The target is a thiol-disulfide isomerase/thioredoxin.

Target sequence: MKKILLFLSLIIAVGCTQAQTTQAPAKPSIDNIPNFKLLSQDSVYITNANLKKGKGVVIIYFSPDCSHCQHMMTELKPDMKKFSNVNVVMATFIQTNMLKMLRDFRKDYKLDEYPNFLTGTEFPNYILQRYYQVATTPYIAIYDRKGKLVKAYDKAPKVDELLATVKKI

Starting binder: QQFSREERYEAMDEFQKQEPFKEFQKLLEAMNSGEFKDQELFDRALDQNYRQFEEFQEEYFRELRQ

Computed backbone of the complex, before any changes:
Amino acid sequence: MKKILLFLSLIIAVGCTQAQTTQAPAKPSIDNIPNFKLLSQDSVYITNANLKKGKGVVIIYFSPDCSHCQHMMTELKPDMKKFSNVNVVMATFIQTNMLKMLRDFRKDYKLDEYPNFLTGTEFPNYILQRYYQVATTPYIAIYDRKGKLVKAYDKAPKVDELLATVKKI
Amino acid sequence: QQFSREERYEAMDEFQKQEPFKEFQKLLEAMNSGEFKDQELFDRALDQNYRQFEEFQEEYFRELRQ
């Protein structure tokens, strides 16, 4: 009385080995503006439909309580009007007092004076974090009028470099 | 407890299937349609829903490790 059930596992191992030997995963392309959906400081959705057509897009992934983000905004204060010809999308994921912290951040930097500065949280999704593989904040991606990537920064750039890039898009 | 980025993504995807999130989602849709306009109550509901997610995340991975 002997069972016949022990020889099916070998075939599967060969297929798995072949599938994995050459694929360093291709880095996800960030060349195109991702589809995003943000909940604004006023609980209104912000999507790609809110972007002014024919203008470049600056995506800033930030945190309102991040010192590097705050420092960048402080340094940008004298030059905020230089962004007037582009869309600025400021995205975050805040864990506590989500929308109140966004409203306070907008107040601190007078963003209501700059209607092209859109702000929102990704909750409940992580679309932009996943797309950019954000490790630290701020993260900045700049797209031209055709929606093609011009530059990305994994930390706050020098203000003059950021402004020169924005001027060209 | 610290969770990896991928663990948070998995837990949030699963939390969106749970009744606490589905209830919150109705409120969120009402805010966006203009049917509901109490921003202070919405702020509290959003923060509560995130705390419910944090509790769910802890339990979800505790169950998986057993």

All structures and binding changes here are computer predictions, not lab measurements.

The first mutant makes four substitutions in the binder: Asn32Phe, Gln39His, Leu46Phe and Tyr50Leu. Asn32 and Gln39 hydrogen-bond to the target's strand around Ser43, while Leu46 and Tyr50 both lean on its Met98 and Phe123. This sequence is predicted to bind much more loosely. Phe32 and His39 still touch the target but lose those hydrogen bonds, which may be part of the cost. Phe46 keeps contact with target Phe123; Leu50 does not.

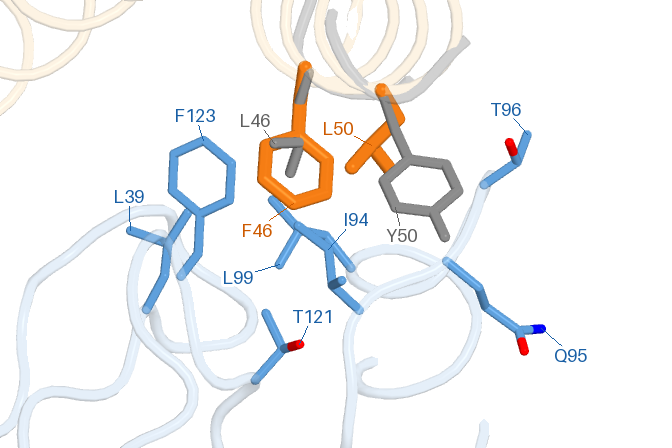
Leu46Phe and Tyr50Leu near target Ile94, Gln95, Leu99 and Phe123, with old side chains gray, new ones orange and target residues blue. Only one of the repeated predictions is pictured each time, with dashes for its possible hydrogen bonds; the discussion ignores those that don't recur across predictions.

Next, again from the starting design, come Gln16Ala and Asp43Tyr. Gln16 rests on target Pro124, and Asp43 forms a salt bridge with target Arg103. The variant is modelled as binding far less tightly, with no reliable placement on the target. Losing the charge pair is a plausible cause, though alanine also has less reach than glutamine.

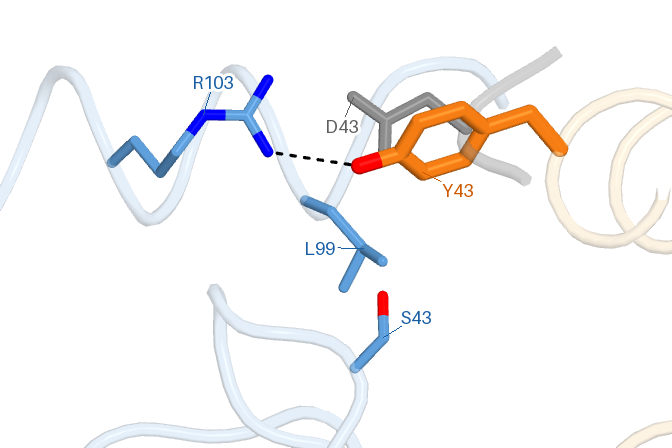
Asp43Tyr with target Ser43, Leu99 and Arg103.

Tyr9Trp and Asp47Asn alter the first and third helices. Tyr9 contacts target Tyr126, Gln129 and Arg130, and Asp47 hydrogen-bonds to the target backbone at Asn97 and Met98. Carrying both, the binder is expected to attach more firmly, so this becomes the working design. Trp9 extends to target Gln133, keeps the hydrogen bond to Gln129 and bonds to Arg130 through its own backbone. Asn47 hydrogen-bonds to both the backbone and side chain of target Asn97. A broader ring and an amide that can donate as well as accept could each help.

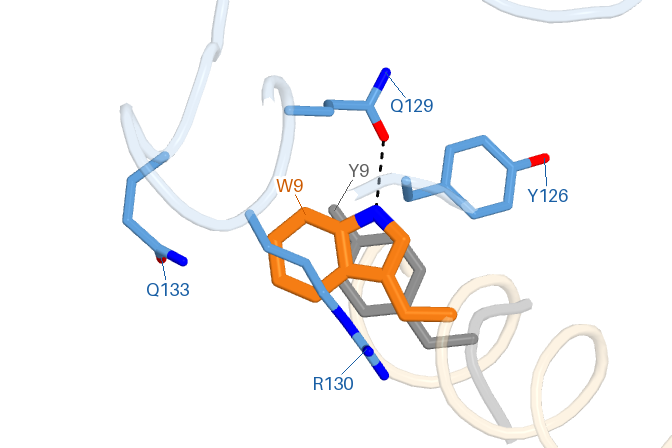
Tyr9Trp with target Tyr126, Gln129, Arg130 and Gln133.

The next mutant adds Glu6Lys and Leu28Phe. Glu6 only grazes target Gln133, whereas Leu28 sits against target Leu39 and Tyr45. Its predicted hold is much weaker. Both new residues keep the same partners, and binder Met31 slips off target Ser43. The contacts explain little of so large a drop.

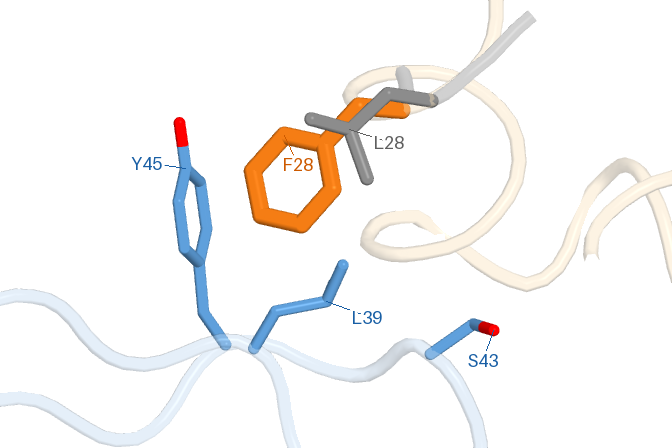
Leu28Phe with target Leu39, Ser43 and Tyr45.

Now take Glu10Asp, Met12Trp, Asp13Gln and Tyr50His. Glu10 brushes target Arg130 and Asp13 salt-bridges it; Met12 covers target Phe123, Pro124 and Tyr126; Tyr50 now lies on target Ile94 and Gln95. The binder is expected to bind much less tightly. His50 keeps its partners, but Asp10 and Gln13 make no lasting contact, Trp12 leaves target Tyr126, and Trp9 loses its hydrogen bonds. The first helix's disturbed seating is a likely cause.

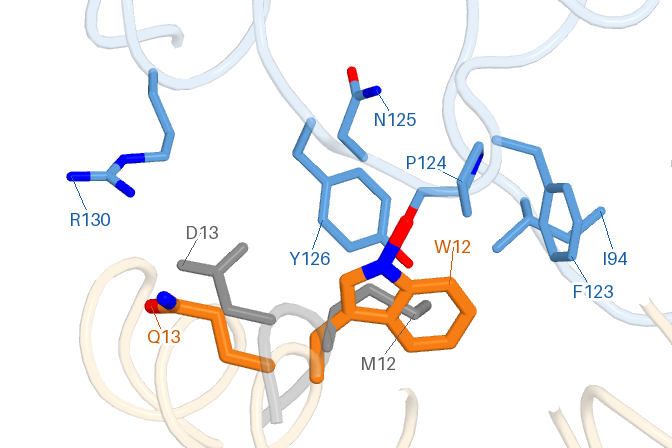
Met12Trp and Asp13Gln with target Phe123, Pro124, Tyr126 and Arg130.

Asn47Arg and Phe53Trp replace a residue that hydrogen-bonds to target Asn97 and one with no stable target contact. This sequence is computed to bind far more loosely, and its position on the target is uncertain. Arginine may be too long for the short-range bonds asparagine makes, although Trp53 could also contribute.

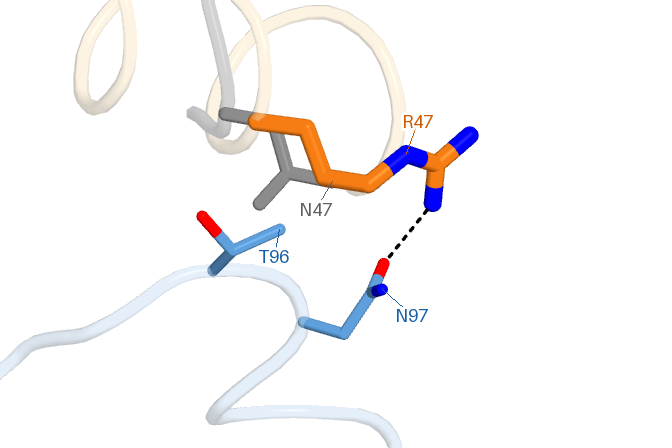
Asn47Arg with target Thr96 and Asn97.

Another mutant combines Arg5Lys, Met12Pro, Met31Lys and Phe42Lys. Arg5 bonds to the backbone of target Val134, Met12 covers the target's Pro124 loop, Met31 touches its Ser43, and Phe42 nestles against its Leu39, Ser43 and Leu99. Predicted binding is far weaker, and no convincing complex emerges. Proline tends to break helices, and lysine is a poor match for two leucines, so there are at least two suspects.

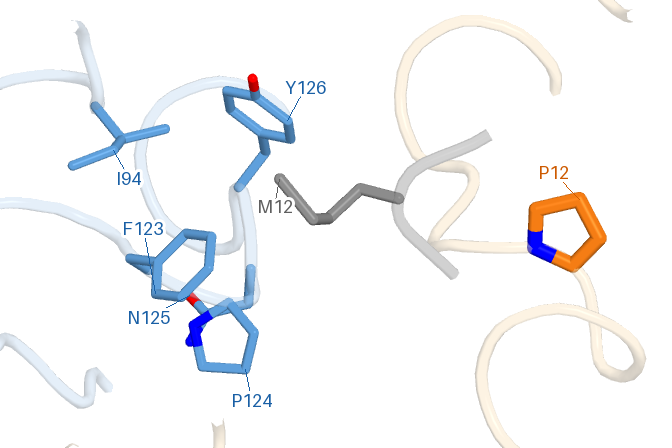
Met12Pro, overlaid on the working design's pose, with target Phe123, Pro124 and Tyr126.

Trp9Gln, Met12Leu, Gln16Phe and Asn49Val come next. Trp9 spans the target surface from Tyr126 to Gln133, Met12 covers the Pro124 loop, Gln16 hydrogen-bonds to that proline's backbone, and Asn49 skims target Phe123. The binder is expected to attach much less firmly. Phe16 and Val49 find packing partners, but Gln9 reaches only target Tyr126 and Arg130, Leu12 leaves target Phe123, and Asp13's salt bridge breaks. Shrinking the tryptophan's footprint probably contributes.

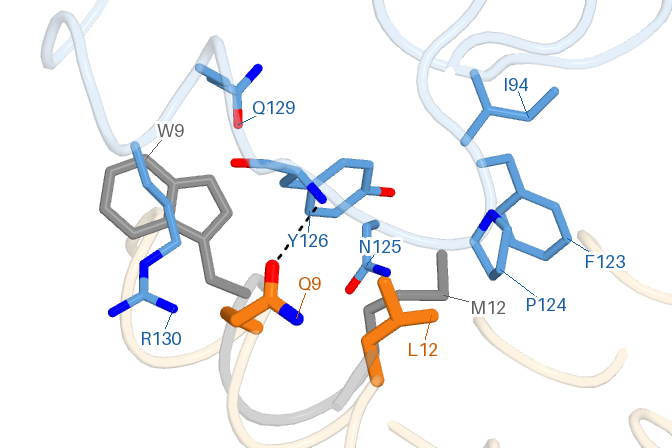
Trp9Gln and Met12Leu with target Phe123, Pro124, Tyr126 and Arg130.

Gln16Phe returns alongside Met31Phe, replacing residues that contact target Pro124 and Ser43, respectively. The modelled hold is much weaker. Phe16 lies against target Pro124 and Asn125, and Phe31 stays on Ser43. Both sites offer polar groups that a phenyl ring cannot hydrogen-bond with, which may explain the loss.

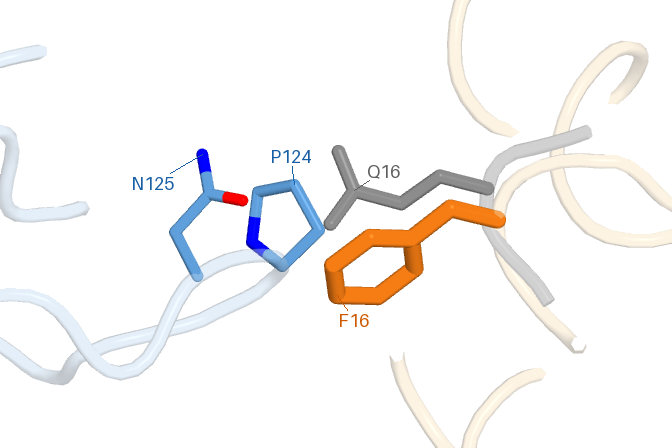
Gln16Phe with target Pro124 and Asn125.

Gln16Asp and Phe42Pro change the hydrogen-bond partner of target Pro124 and the ring against target Leu39 and Leu99. The binder is expected to bind far less tightly, and its placement is unreliable. Aspartate normally cannot donate to a backbone carbonyl, and proline probably distorts the third helix.

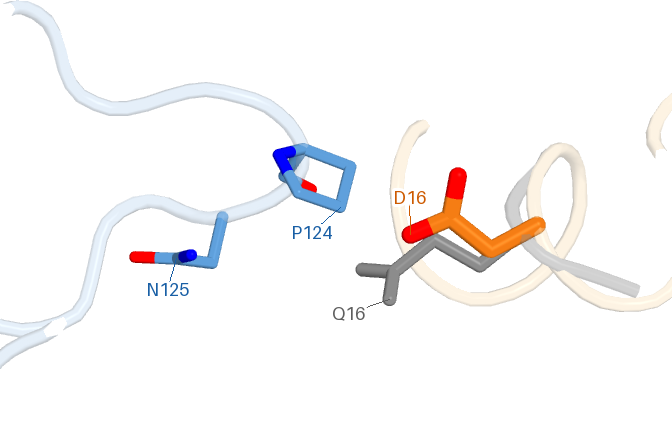
Gln16Asp, overlaid on the working design's pose, with target Pro124 and Asn125.

Consider Arg8Glu, Asn32Glu, Asp43Asn and Leu46Met. Arg8 grazes target Tyr126 and Gln129, Asn32 bonds to the target backbone at Ser43 and Tyr45, Asp43 pairs with target Arg103, and Leu46 meets target Ile94, Leu99 and Phe123. This sequence is predicted to bind much more loosely, without a trustworthy docked structure. Glu32 lacks the amide's donor and Asn43 lacks the charge, so both polar anchors may suffer.

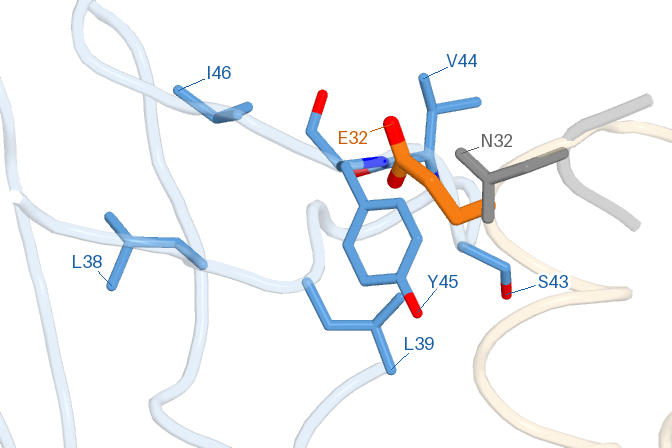
Asn32Glu, overlaid on the working design's pose, with target Ser43, Val44 and Tyr45.

The following mutant carries Arg8Met, Trp9Phe, Phe24Met and Phe42Asn. Arg8 and Trp9 lie by target Tyr126, Phe24 on target Phe123, and Phe42 on target Leu39 and Leu99. It is modelled as binding far less tightly, and the binder shifts. Met8 only skims the target, Phe9 loses target Gln133, Met24 disengages, and Asn42 holds only target Ser43. Reduced aromatic packing across all three helices is a reasonable explanation.

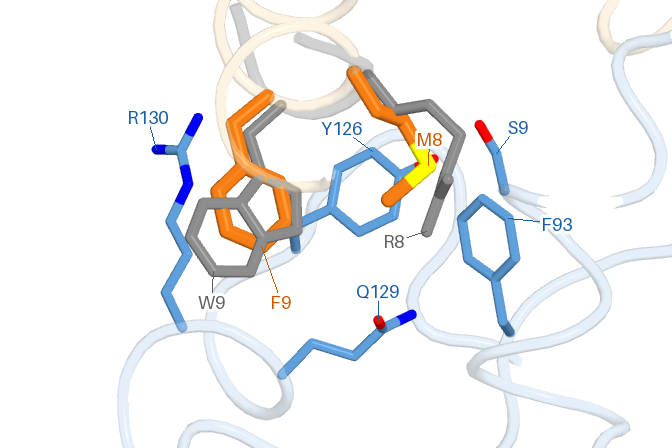
Trp9Phe and Arg8Met near target Tyr126, Gln129 and Arg130, with the old binder overlaid on the new pose.

Then come Met12Tyr, Asp13Asn, Phe24Gln and Leu46Met. Met12, Phe24 and Leu46 all converge on target Phe123, while Asp13 pairs with target Arg130. The binder is expected to attach much less firmly, and it docks differently. Tyr12 gains a hydrogen bond to target Pro124, but Asn13 and Gln24 lose contact, and Met46 moves to target Lys37, Asn125 and Ile127. The hydrophobic cluster and salt bridge probably help set the original orientation.

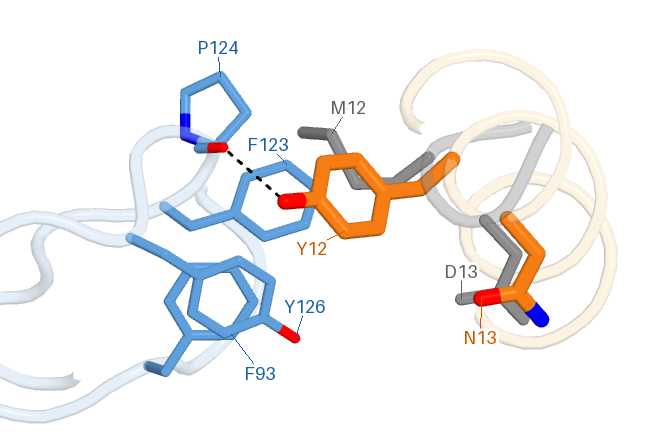
Met12Tyr and Asp13Asn near target Phe123, Pro124 and Tyr126, with the old binder overlaid on the new pose.

Glu10Gln, Asn32Gln, Asp43Asn and Asn47Ser are all conservative substitutions. The old residues graze target Arg130, bond to the target's Ser43 strand, pair with its Arg103 and bond to its Asn97, respectively. The predicted hold is much weaker. Gln10 still grazes, and Gln32 keeps the backbone bonds while adding target Val44. Asn43 and Ser47 hardly reach their partners, making them the likelier causes.

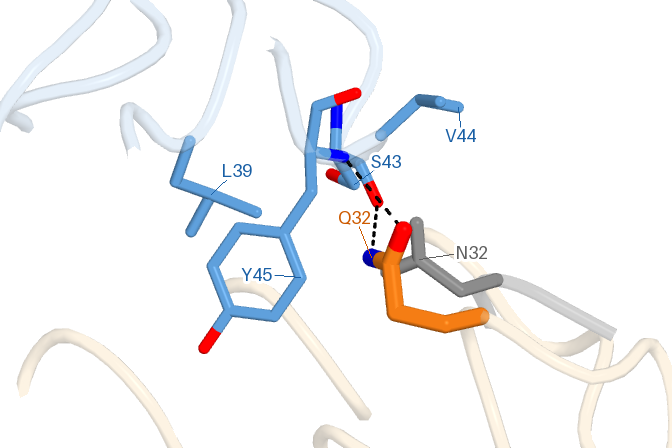
Asn32Gln with target Ser43, Val44 and Tyr45.

Next are Gln16Glu, Phe21Ile, Phe42Tyr and Tyr50Phe. Gln16 and Phe21 sit on the target's Pro124 loop, Phe42 on its Leu39 and Leu99, and Tyr50 on its Ile94 and Gln95. The binder is expected to bind much less tightly, in a shifted position. Glu16 gains a salt bridge to target Lys37, but Ile21 loses target Phe123, Tyr42 both leucines, and Phe50 target Gln95. The new charge pair apparently cannot offset the lost packing.

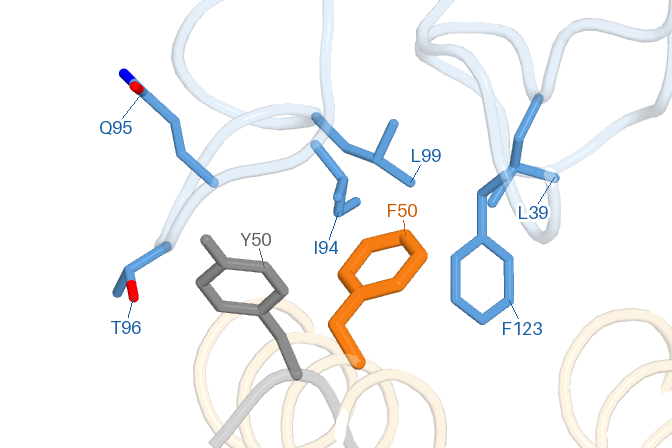
Tyr50Phe with target Ile94, Gln95 and Thr96.

Another mutant introduces Arg5Leu, Glu10Leu, Met31Arg and Asn32Gln. Arg5 bonds to the backbone of target Val134, Glu10 brushes target Arg130, and Met31 and Asn32 contact the target's Ser43 strand. This sequence is predicted to bind more tightly and becomes the working design, keeping Trp9 and Asn47. Both new leucines touch the target only lightly. Arg31 adds hydrogen bonds to target Ser43 and the Asp42 backbone, while Gln32 preserves the strand bonds and reaches target Val44. Long donors probably suit this polar edge, though no substitution is isolated.

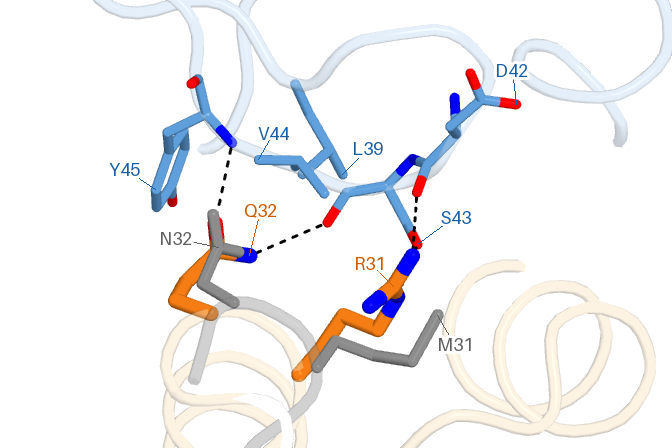
Asn32Gln and Met31Arg with target Asp42, Ser43, Val44 and Tyr45.

On that background come Leu5Gln, Arg8Lys, Arg44Glu and Gln48Lys. Leu5 skims the target around Val134, Arg8 now rests on target Tyr126, and the other two have no stable target contact. Predicted binding is about the same, so the working design stays. Gln5 bonds to the backbone of target Val134, Lys8 loosens from Tyr126, and Glu44 and Lys48 remain uninvolved. These positions seem tolerant, or small effects cancel.

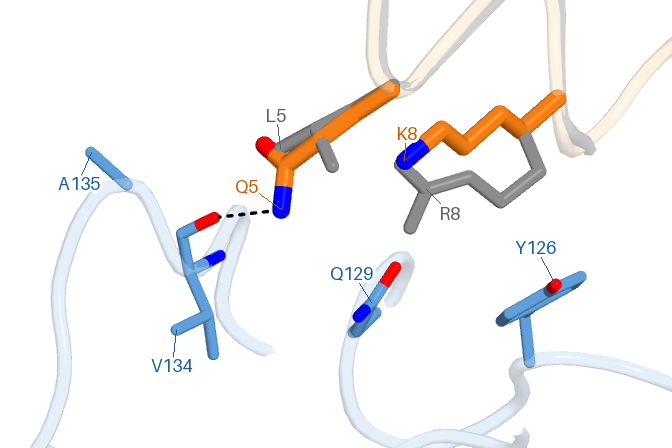
Leu5Gln and Arg8Lys with target Tyr126, Gln129, Val134 and Ala135.

Now try Glu6Asn, Phe21Gln, Phe24Leu and Tyr50His. Glu6 grazes target Gln133, both phenylalanines press on target Phe123, and Tyr50 lies on target Ile94 and Gln95. The binder is expected to attach much less firmly. Leu24 and His50 keep their partners, Asn6 loses contact, and Gln21 only brushes target Phe123 and Pro124. Thinner hydrophobic cover on that loop is a likely factor.

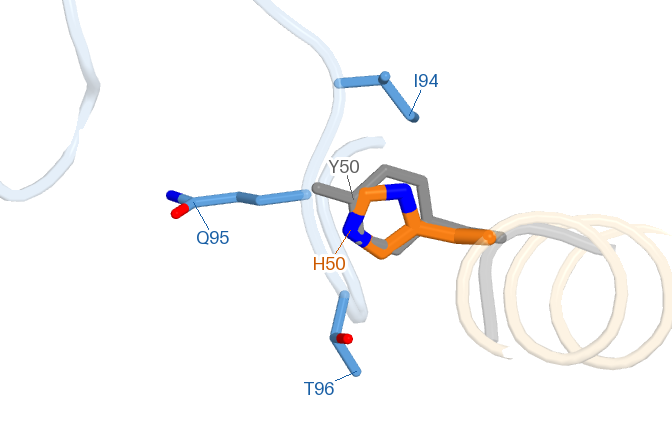
Tyr50His with target Ile94, Gln95 and Thr96.

The best design overall carries Arg5Leu, Tyr9Trp, Glu10Leu, Met31Arg, Asn32Gln and Asp47Asn. It is predicted to bind far better than the start, with a confidently modelled interface.

Final binder: QQFSLEERWLAMDEFQKQEPFKEFQKLLEARQSGEFKDQELFDRALNQNYRQFEEFQEEYFRELRQ

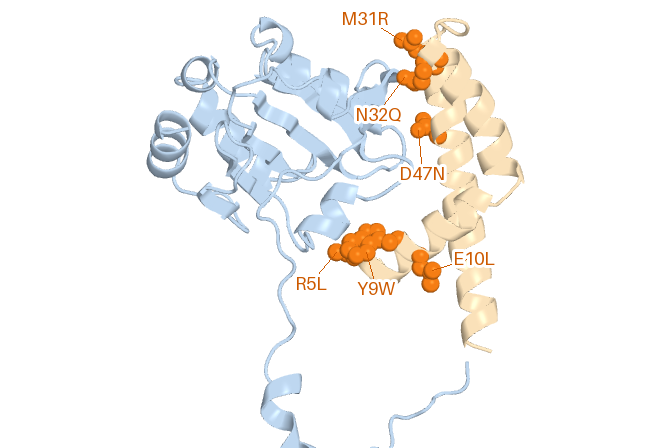
The final complex, with the target pale blue, the binder pale orange and side chains that differ from the start as orange spheres.

Every mutant changes several residues, so preferences at single positions are inferences. The predictions favor a hydrophobic center: binder Met12, Phe21, Phe24, Leu28 and Leu46 around the target's Phe123–Pro124 loop, Phe42 against its Leu39 and Leu99, and Tyr50 on its Ile94 and Gln95. They also favor a broad ring, Trp9, across the target surface from Tyr126 to Gln133.

Around that center, they favor acids at binder positions 13 and 43 for target Arg130 and Arg103, amides at 16 and 47 for target Asn125 and Asn97, and hydrogen-bonding Arg31, Gln32 and Gln39 along the target's Asp42–Tyr45 stretch. Binder positions 5, 44 and 48 look more forgiving. The predictions argue against neutralizing either acid, putting prolines in the helices, making the central residues polar, or swapping hydrogen-bonding amides for phenylalanine.